Q: The target is ribosomal RNA small subunit methyltransferase G from Clostridia, possibly a single domain: MNFKEKIKNITENYGFNLNNSQIELFERYYEDLIETNKIHNLTTITEENDVIFKHFLDSILPVKLFKDNLKIIDIGCGAGFPSIPLKIINNTLNITAIDSVNKKIDFVSTEIKKLGISSGFDAIHTRIEDLAKNSTYREQFDYVISRALAKIRTNIEYSAPFLKQNGLIICYKGNNYLEELSESENALKGLNCKVIDIKEYYISEIDAKRYIIIIKKIGKTPNKYPRSGNKPRLSPL

The starting binder is a nanobody: EVQLVESGGGVVQPGGSLRLSCVASRITVSKNAMAWYRQTPGNQRDWLATILPRGSTLYADSVKGRFTVSRDNAKNTVYLQMNSLRPEDTALYYCRDLNNGYWGQGTLVTVSS

Computed backbone of the complex, before any changes:
Amino acid sequence: MNFKEKIKNITENYGFNLNNSQIELFERYYEDLIETNKIHNLTTITEENDVIFKHFLDSILPVKLFKDNLKIIDIGCGAGFPSIPLKIINNTLNITAIDSVNKKIDFVSTEIKKLGISSGFDAIHTRIEDLAKNSTYREQFDYVISRALAKIRTNIEYSAPFLKQNGLIICYKGNNYLEELSESENALKGLNCKVIDIKEYYISEIDAKRYIIIIKKIGKTPNKYPRSGNKPRLSPL
Amino acid sequence: EVQLVESGGGVVQPGGSLRLSCVASRITVSKNAMAWYRQTPGNQRDWLATILPRGSTLYADSVKGRFTVSRDNAKNTVYLQMNSLRPEDTALYYCRDLNNGYWGQGTLVTVSS
Repeated sequence: MNFKEKIKNITENYGFNLNNSQIELFERYYEDLIETNKIHNLTTITEENDVIFKHFLDSILPVKLFKDNLKIIDIGCGAGFPSIPLKIINNTLNITAIDSVNKKIDFVSTEIKKLGISSGFDAIHTRIEDLAKNSTYREQFDYVISRALAKIRTNIEYSAPFLKQNGLIICYKGNNYLEELSESENALKGLNCKVIDIKEYYISEIDAKRYIIIIKKIGKTPNKYPRSGNKPRLSPL
Repeated sequence: EVQLVESGGGVVQPGGSLRLSCVASRITVSKNAMAWYRQTPGNQRDWLATILPRGSTLYADSVKGRFTVSRDNAKNTVYLQMNSLRPEDTALYYCRDLNNGYWGQGTLVTVSS
């Protein structure tokens, strides 16, 4: 079974009906990811089936949360997850993807052009703390999305400054999400955020549970956040 | 074998209140994250509320201010107090141990005028 047949069949089992253009984009993205990964360490996940389940399907599971034309920032985007798969599924999304690792942003910048999805998609090499203080980006987004960035408490501090009032933080999480939630009470209160939903997904082929934690900004983010000097990671709220 | 047994469901008029109970055996409710879910026919189970081991509580936006999750550690029981009930709250309500993935059998709540 070739890649196109494989991804089509796999995603149908999860309620997706990908068209041929979308399938072509996923195949090109896979090929480019694996080729570039030979030179740069973009991802540790390189087996074809694992990329389909752990990167592509994992990224798009919550796509129903993403209404058309949302303005989204992906913080710590790595090699483009979840933002590139989401853009392939819903090309109306306006995405800013950021990462502090230059080679990852170089890959994402090049890839979105190769795939023809660069309209409404920017990739920026930056620290989260720095961009969150820039008035062009601070408080401008409908959603902040992240996968494999940090524990929830740290993620809230990095995310809330980017959100419009009533905007959403969408955290892609695995099995440790309960411990992370138990640690997040101070960050939720201090950043004027609250958990409003928890979505659970099961990827049976790899026996993996995935969780989407949805956190709403319910008040103004104090200007002191995010704290500088890597404090959100080193001394979380 | 772990068992979660929900009770307290029934028929109530809109605006009414119910308290659901979930009695656990072979797990300790104060050591686990315990949650309530509900399900309407043809739909997946929706998360409603969680009480974490240290006592912090989380609520879905749809029930915030109307529902309260609590527990009685001596009785090894988790509660869901439901106030200001609406016809949209009609569902099968499940207790769940989130750490281990165990589900109760569910208790039916019907809100009808």

Where do they meet?

A: On a target helix spanning Tyr177 to Leu188 and on neighbouring strands. Numbering is sequential along each chain, with no antibody scheme. All structures and binding effects here are computed, not measured.

The binder's Ala33 and Leu98 rest on target Leu178, Leu52 on Ser182, and Leu58 on Leu181 and Val195, while Ser56 hydrogen-bonds to Glu185. On the strands, binder Trp47 covers Asp197 and Ile198, Asp61 forms salt bridges with Lys194 and Lys216, and Arg96 forms one with Glu200.

Q: With that as the baseline, what do Y59K and L98R do?

A: The variant scores far below it and has no reliable pose. Binder Tyr59 only grazes target Val195 and Ile196, but Leu98, in CDR3, lies against Leu178. A charge may suit that greasy spot poorly, though either swap could be responsible.

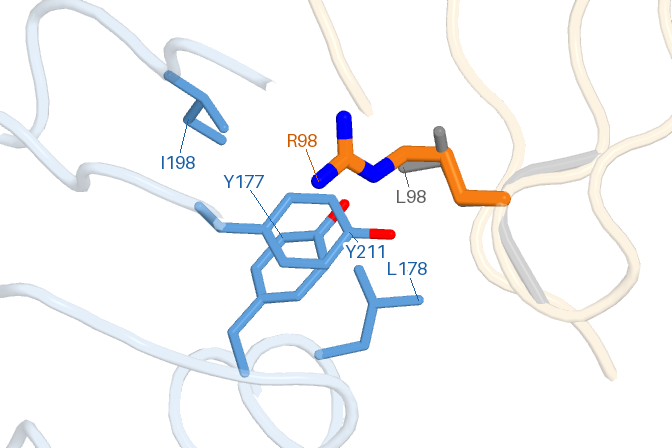
L98R near target Tyr177, Leu178, Ile198 and Tyr211, with models overlaid: old side chain gray, new orange, target residues blue. Each close-up shows one of several predicted models, with close polar atoms joined by dashes; the text goes by what most predictions agree on, which may be fewer bonds.

Q: What about R54S with N99S?

A: The modelled interaction gets much weaker, and the placement becomes uncertain. Binder Arg54 has no lasting contact and Asn99 only brushes target Leu178, so the contacts don't explain it.

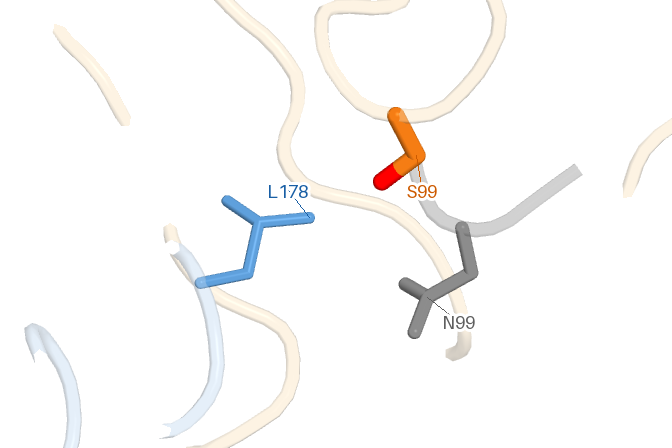
N99S beside target Leu178.

Q: And L98K with N99A?

A: They are expected to reduce affinity sharply, again without a dependable pose. A positive charge once more replaces the leucine against target Leu178, which suggests a mismatch, but the loss of binder Asn99 may also matter.

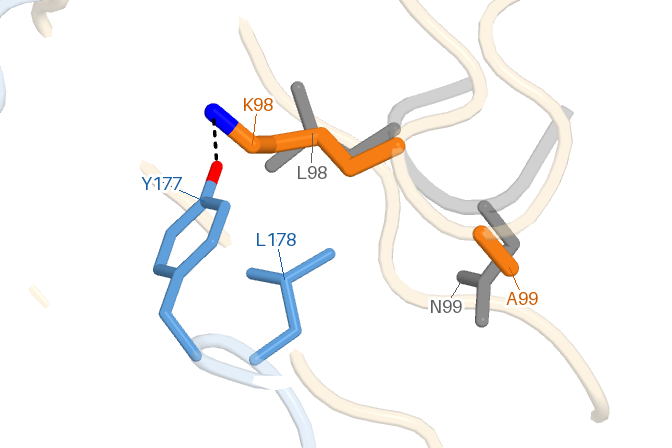
L98K and N99A near target Tyr177 and Leu178.

Q: How do L58I and R96G fare?

A: This variant scores far below the baseline and finds no convincing position. Isoleucine reshapes the side chain on target Leu181 and Val195, while glycine cannot replace the salt bridge to Glu200 and may loosen CDR3.

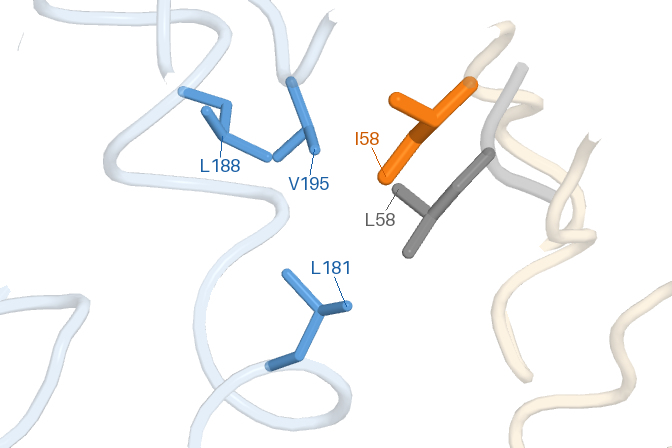
L58I among target Leu181, Leu188 and Val195.

Q: What happens with L98M and G101E?

A: The modelled interaction gets stronger, and this becomes the baseline. Flexible, nonpolar Met98 keeps the contact with target Leu178 and also reaches Tyr177. Where glycine had no stable partner, Glu101 forms a salt bridge with target Lys209. Binder Tyr37 also gains a hydrogen bond to Glu200. Either swap could contribute.

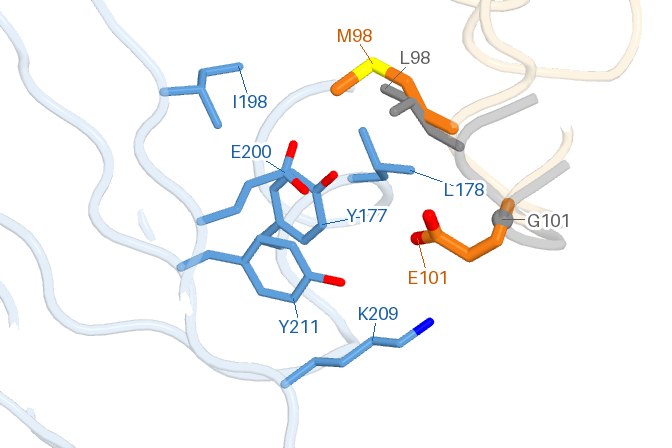
L98M and G101E with target Tyr177, Leu178, Ile198, Glu200, Lys209 and Tyr211.

Q: And adding A33F and S56R?

A: The pair is expected to enhance affinity, so both carry forward. In CDR1, Phe33 offers target Leu178 a larger nonpolar surface than alanine. In CDR2, Arg56 trades serine's hydrogen bond to Glu185 for one to the backbone of Leu181, while lying along Glu185. These gains seem to outweigh binder Leu58 easing off Val195.

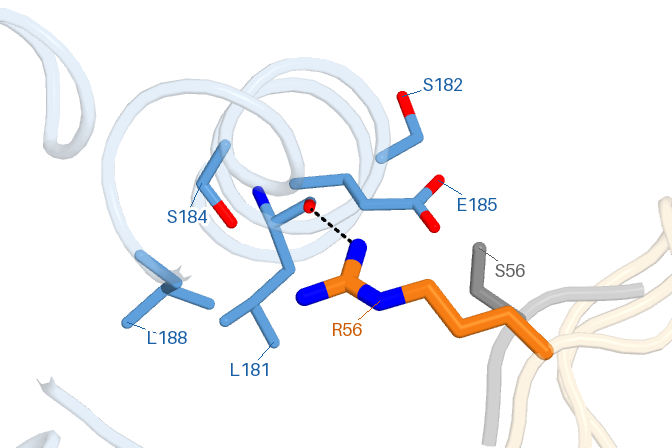
S56R with target Leu181, Ser182, Ser184, Glu185 and Leu188.

Q: What if those positions change through F33L and R56H?

A: The variant scores far below the baseline. Leu33 touches target Leu178 and Leu181, but the shorter His56 keeps only the Glu185 contact, losing the backbone bond. Binder Asp61 also loses its bridge to Lys194. New contacts, including a salt bridge from binder Arg54 to Glu185, apparently don't compensate.

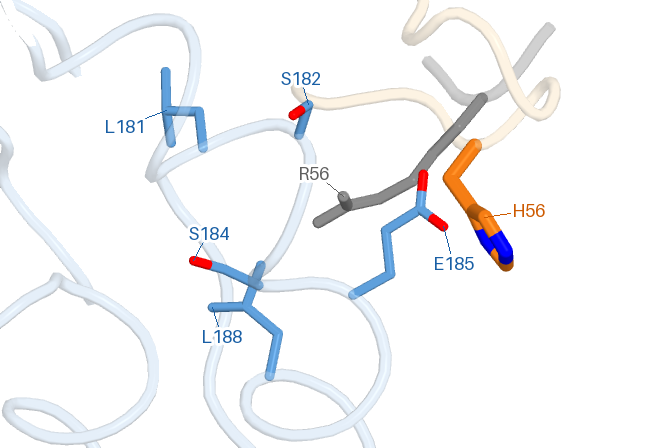
R56H with target Leu181, Ser182, Ser184, Glu185 and Leu188.

Q: How about R56L with L58I?

A: The modelled interaction gets weaker. Ile58 sits against target Val195, which leucine now only skims. Leu56 still lies on Glu185, but its side chain cannot hydrogen-bond to the Leu181 backbone, plausibly the greater cost.

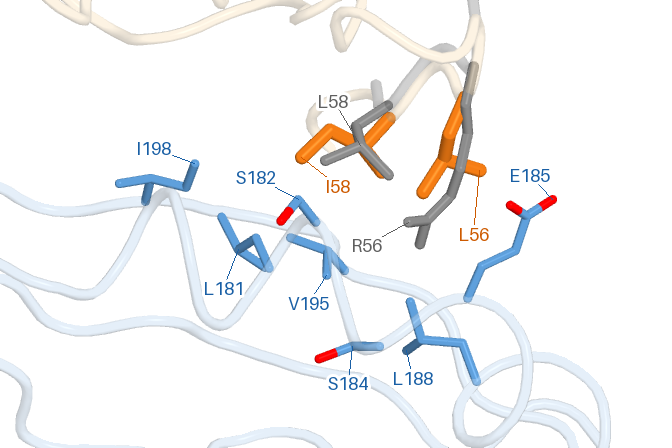
R56L and L58I with target Leu181, Ser182, Ser184, Glu185, Leu188, Val195 and Ile198.

Q: What does reverting with R56S and M98L do?

A: It is expected to reduce affinity. Ser56 bonds to target Glu185 instead of the Leu181 backbone, and Leu98 retains Leu178 but misses Tyr177. Binder Tyr37 loses its bond to Glu200, and Arg96 sits near the like-charged Lys209. Arginine, methionine or both therefore seem to matter.

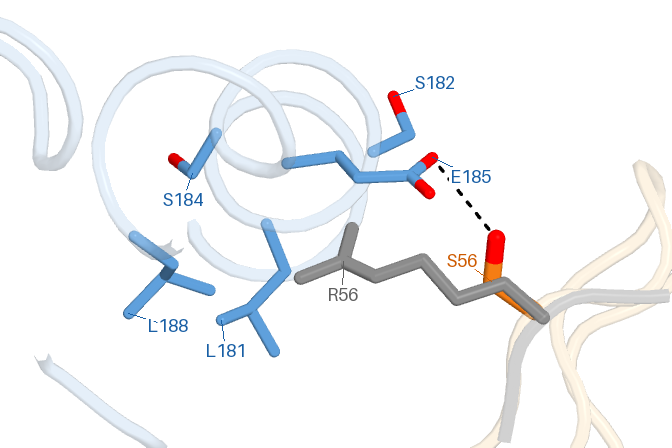
R56S with target Leu181, Ser182, Ser184, Glu185 and Leu188.

Q: And F33I with L52I?

A: That variant falls far below the baseline in score, with no trustworthy pose. Binder Phe33 and Leu52 rest on target Leu178 and Ser182. Isoleucine branches close to the backbone and may fit poorly against this helix at either position.

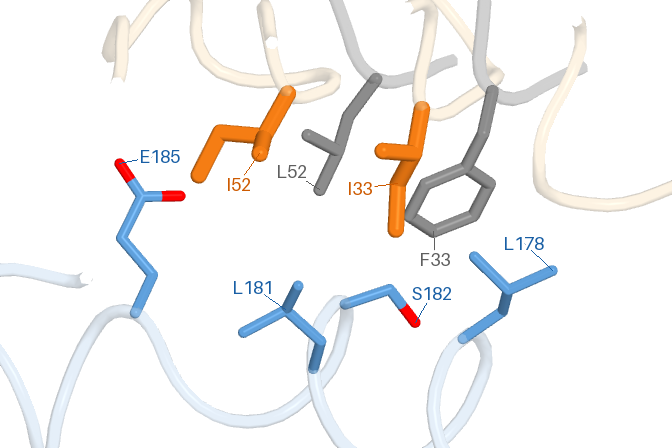
F33I and L52I facing target Leu178, Leu181, Ser182 and Glu185.

Q: What comes of R96N and E101D?

A: The modelled interaction weakens. Asn96 loses arginine's salt bridge to target Glu200. Asp101 still pairs with Lys209 but lies near Glu200, so an attraction appears to give way to repulsion.

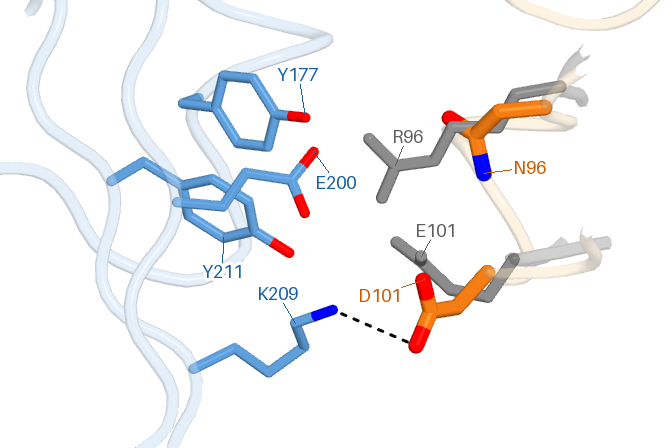
R96N and E101D with target Tyr177, Glu200, Lys209 and Tyr211.

Q: What about L52A and L58M?

A: The variant scores below the baseline. Met58 makes fuller contact with target Val195, but Ala52 no longer reaches Ser182, and binder Asp61 loses its bridge to Lys194. The losses presumably outweigh the gain.

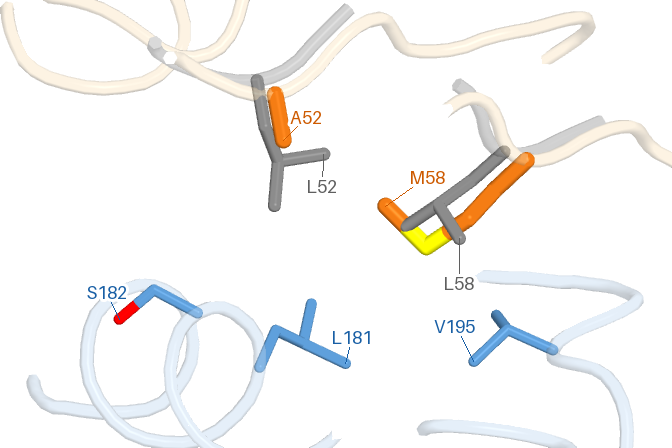
L52A and L58M near target Leu181, Ser182 and Val195.

Q: And R54S with N99K?

A: They are expected to enhance affinity, making this the baseline. Position 54 still has no lasting contact, and Lys99 only brushes target Leu178, as asparagine did. Binder Arg56 gains a hydrogen bond to Ser184, so the effect may be indirect. R54S also appears in an earlier, much poorer variant, so it is no benefit in every setting.

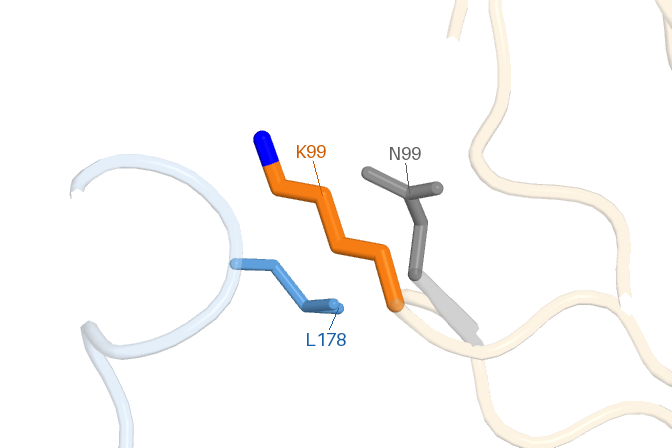
N99K beside target Leu178.

Q: How do L58G and E101W fare?

A: The modelled interaction gets far weaker, and the binder sits differently. Gly58 grazes target Leu178 instead of Val195. Trp101 lands on Glu185, Leu188 and Lys189, leaving the Lys209 salt bridge behind. Losing that charge pair or the leucine side chain may unseat the binder.

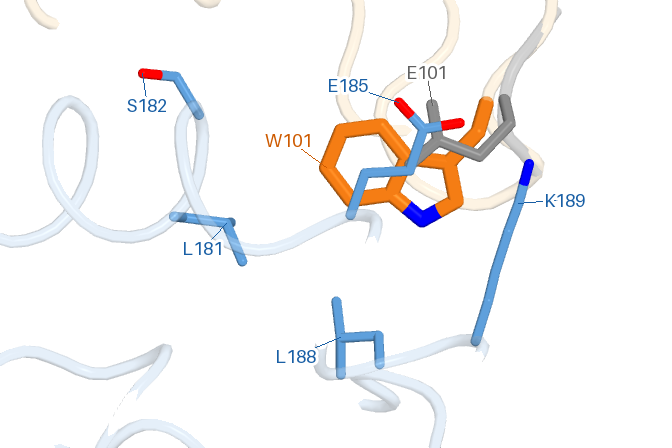
E101W with target Leu181, Ser182, Glu185, Leu188 and Lys189, with models overlaid.

Q: Which design is best overall?

A: The one carrying A33F, R54S, S56R, L98M, N99K and G101E. It scores far above the start, with a confidently predicted interface: EVQLVESGGGVVQPGGSLRLSCVASRITVSKNFMAWYRQTPGNQRDWLATILPSGRTLYADSVKGRFTVSRDNAKNTVYLQMNSLRPEDTALYYCRDMKNEYWGQGTLVTVSS

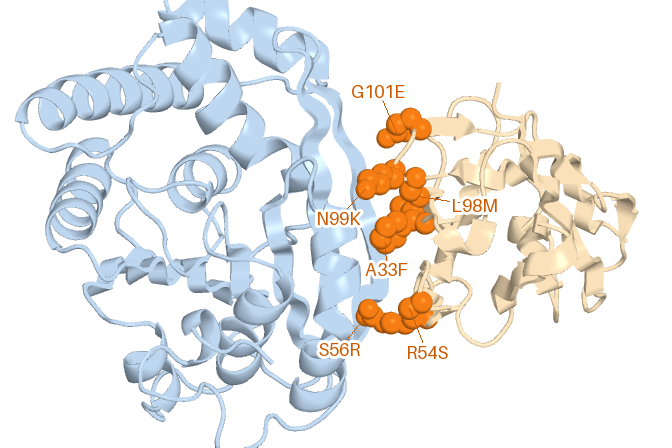
The whole final complex, target pale blue and binder pale orange, with side chains that differ from the start as orange spheres.

Q: What does this target want from a binder?

A: Along the helix, the predictions favor nonpolar cover: binder Phe33 on Leu178 and Ser182, Met98 on Tyr177 and Leu178, and Leu52 on Ser182. They also favor a long hydrogen-bond donor, Arg56, reaching Ser184 and the Leu181 backbone.

On the strands, they favor complementary charges: binder Arg96 with Glu200, Glu101 with Lys209, and Asp61 with Lys194 and Lys216. Framework residues take part too, with Tyr37 bonding to Glu200, Trp47 covering Asp197 and Ile198, and Asp61 making a backbone hydrogen bond with Ile196.

They disfavor positive charge at binder position 98, shorter side chains at 56, replacing Phe33 or Leu52, and breaking the charge pairs. No variant altering Leu58 scores above its baseline either. Since every swap comes with a partner, these single-position preferences remain inferences.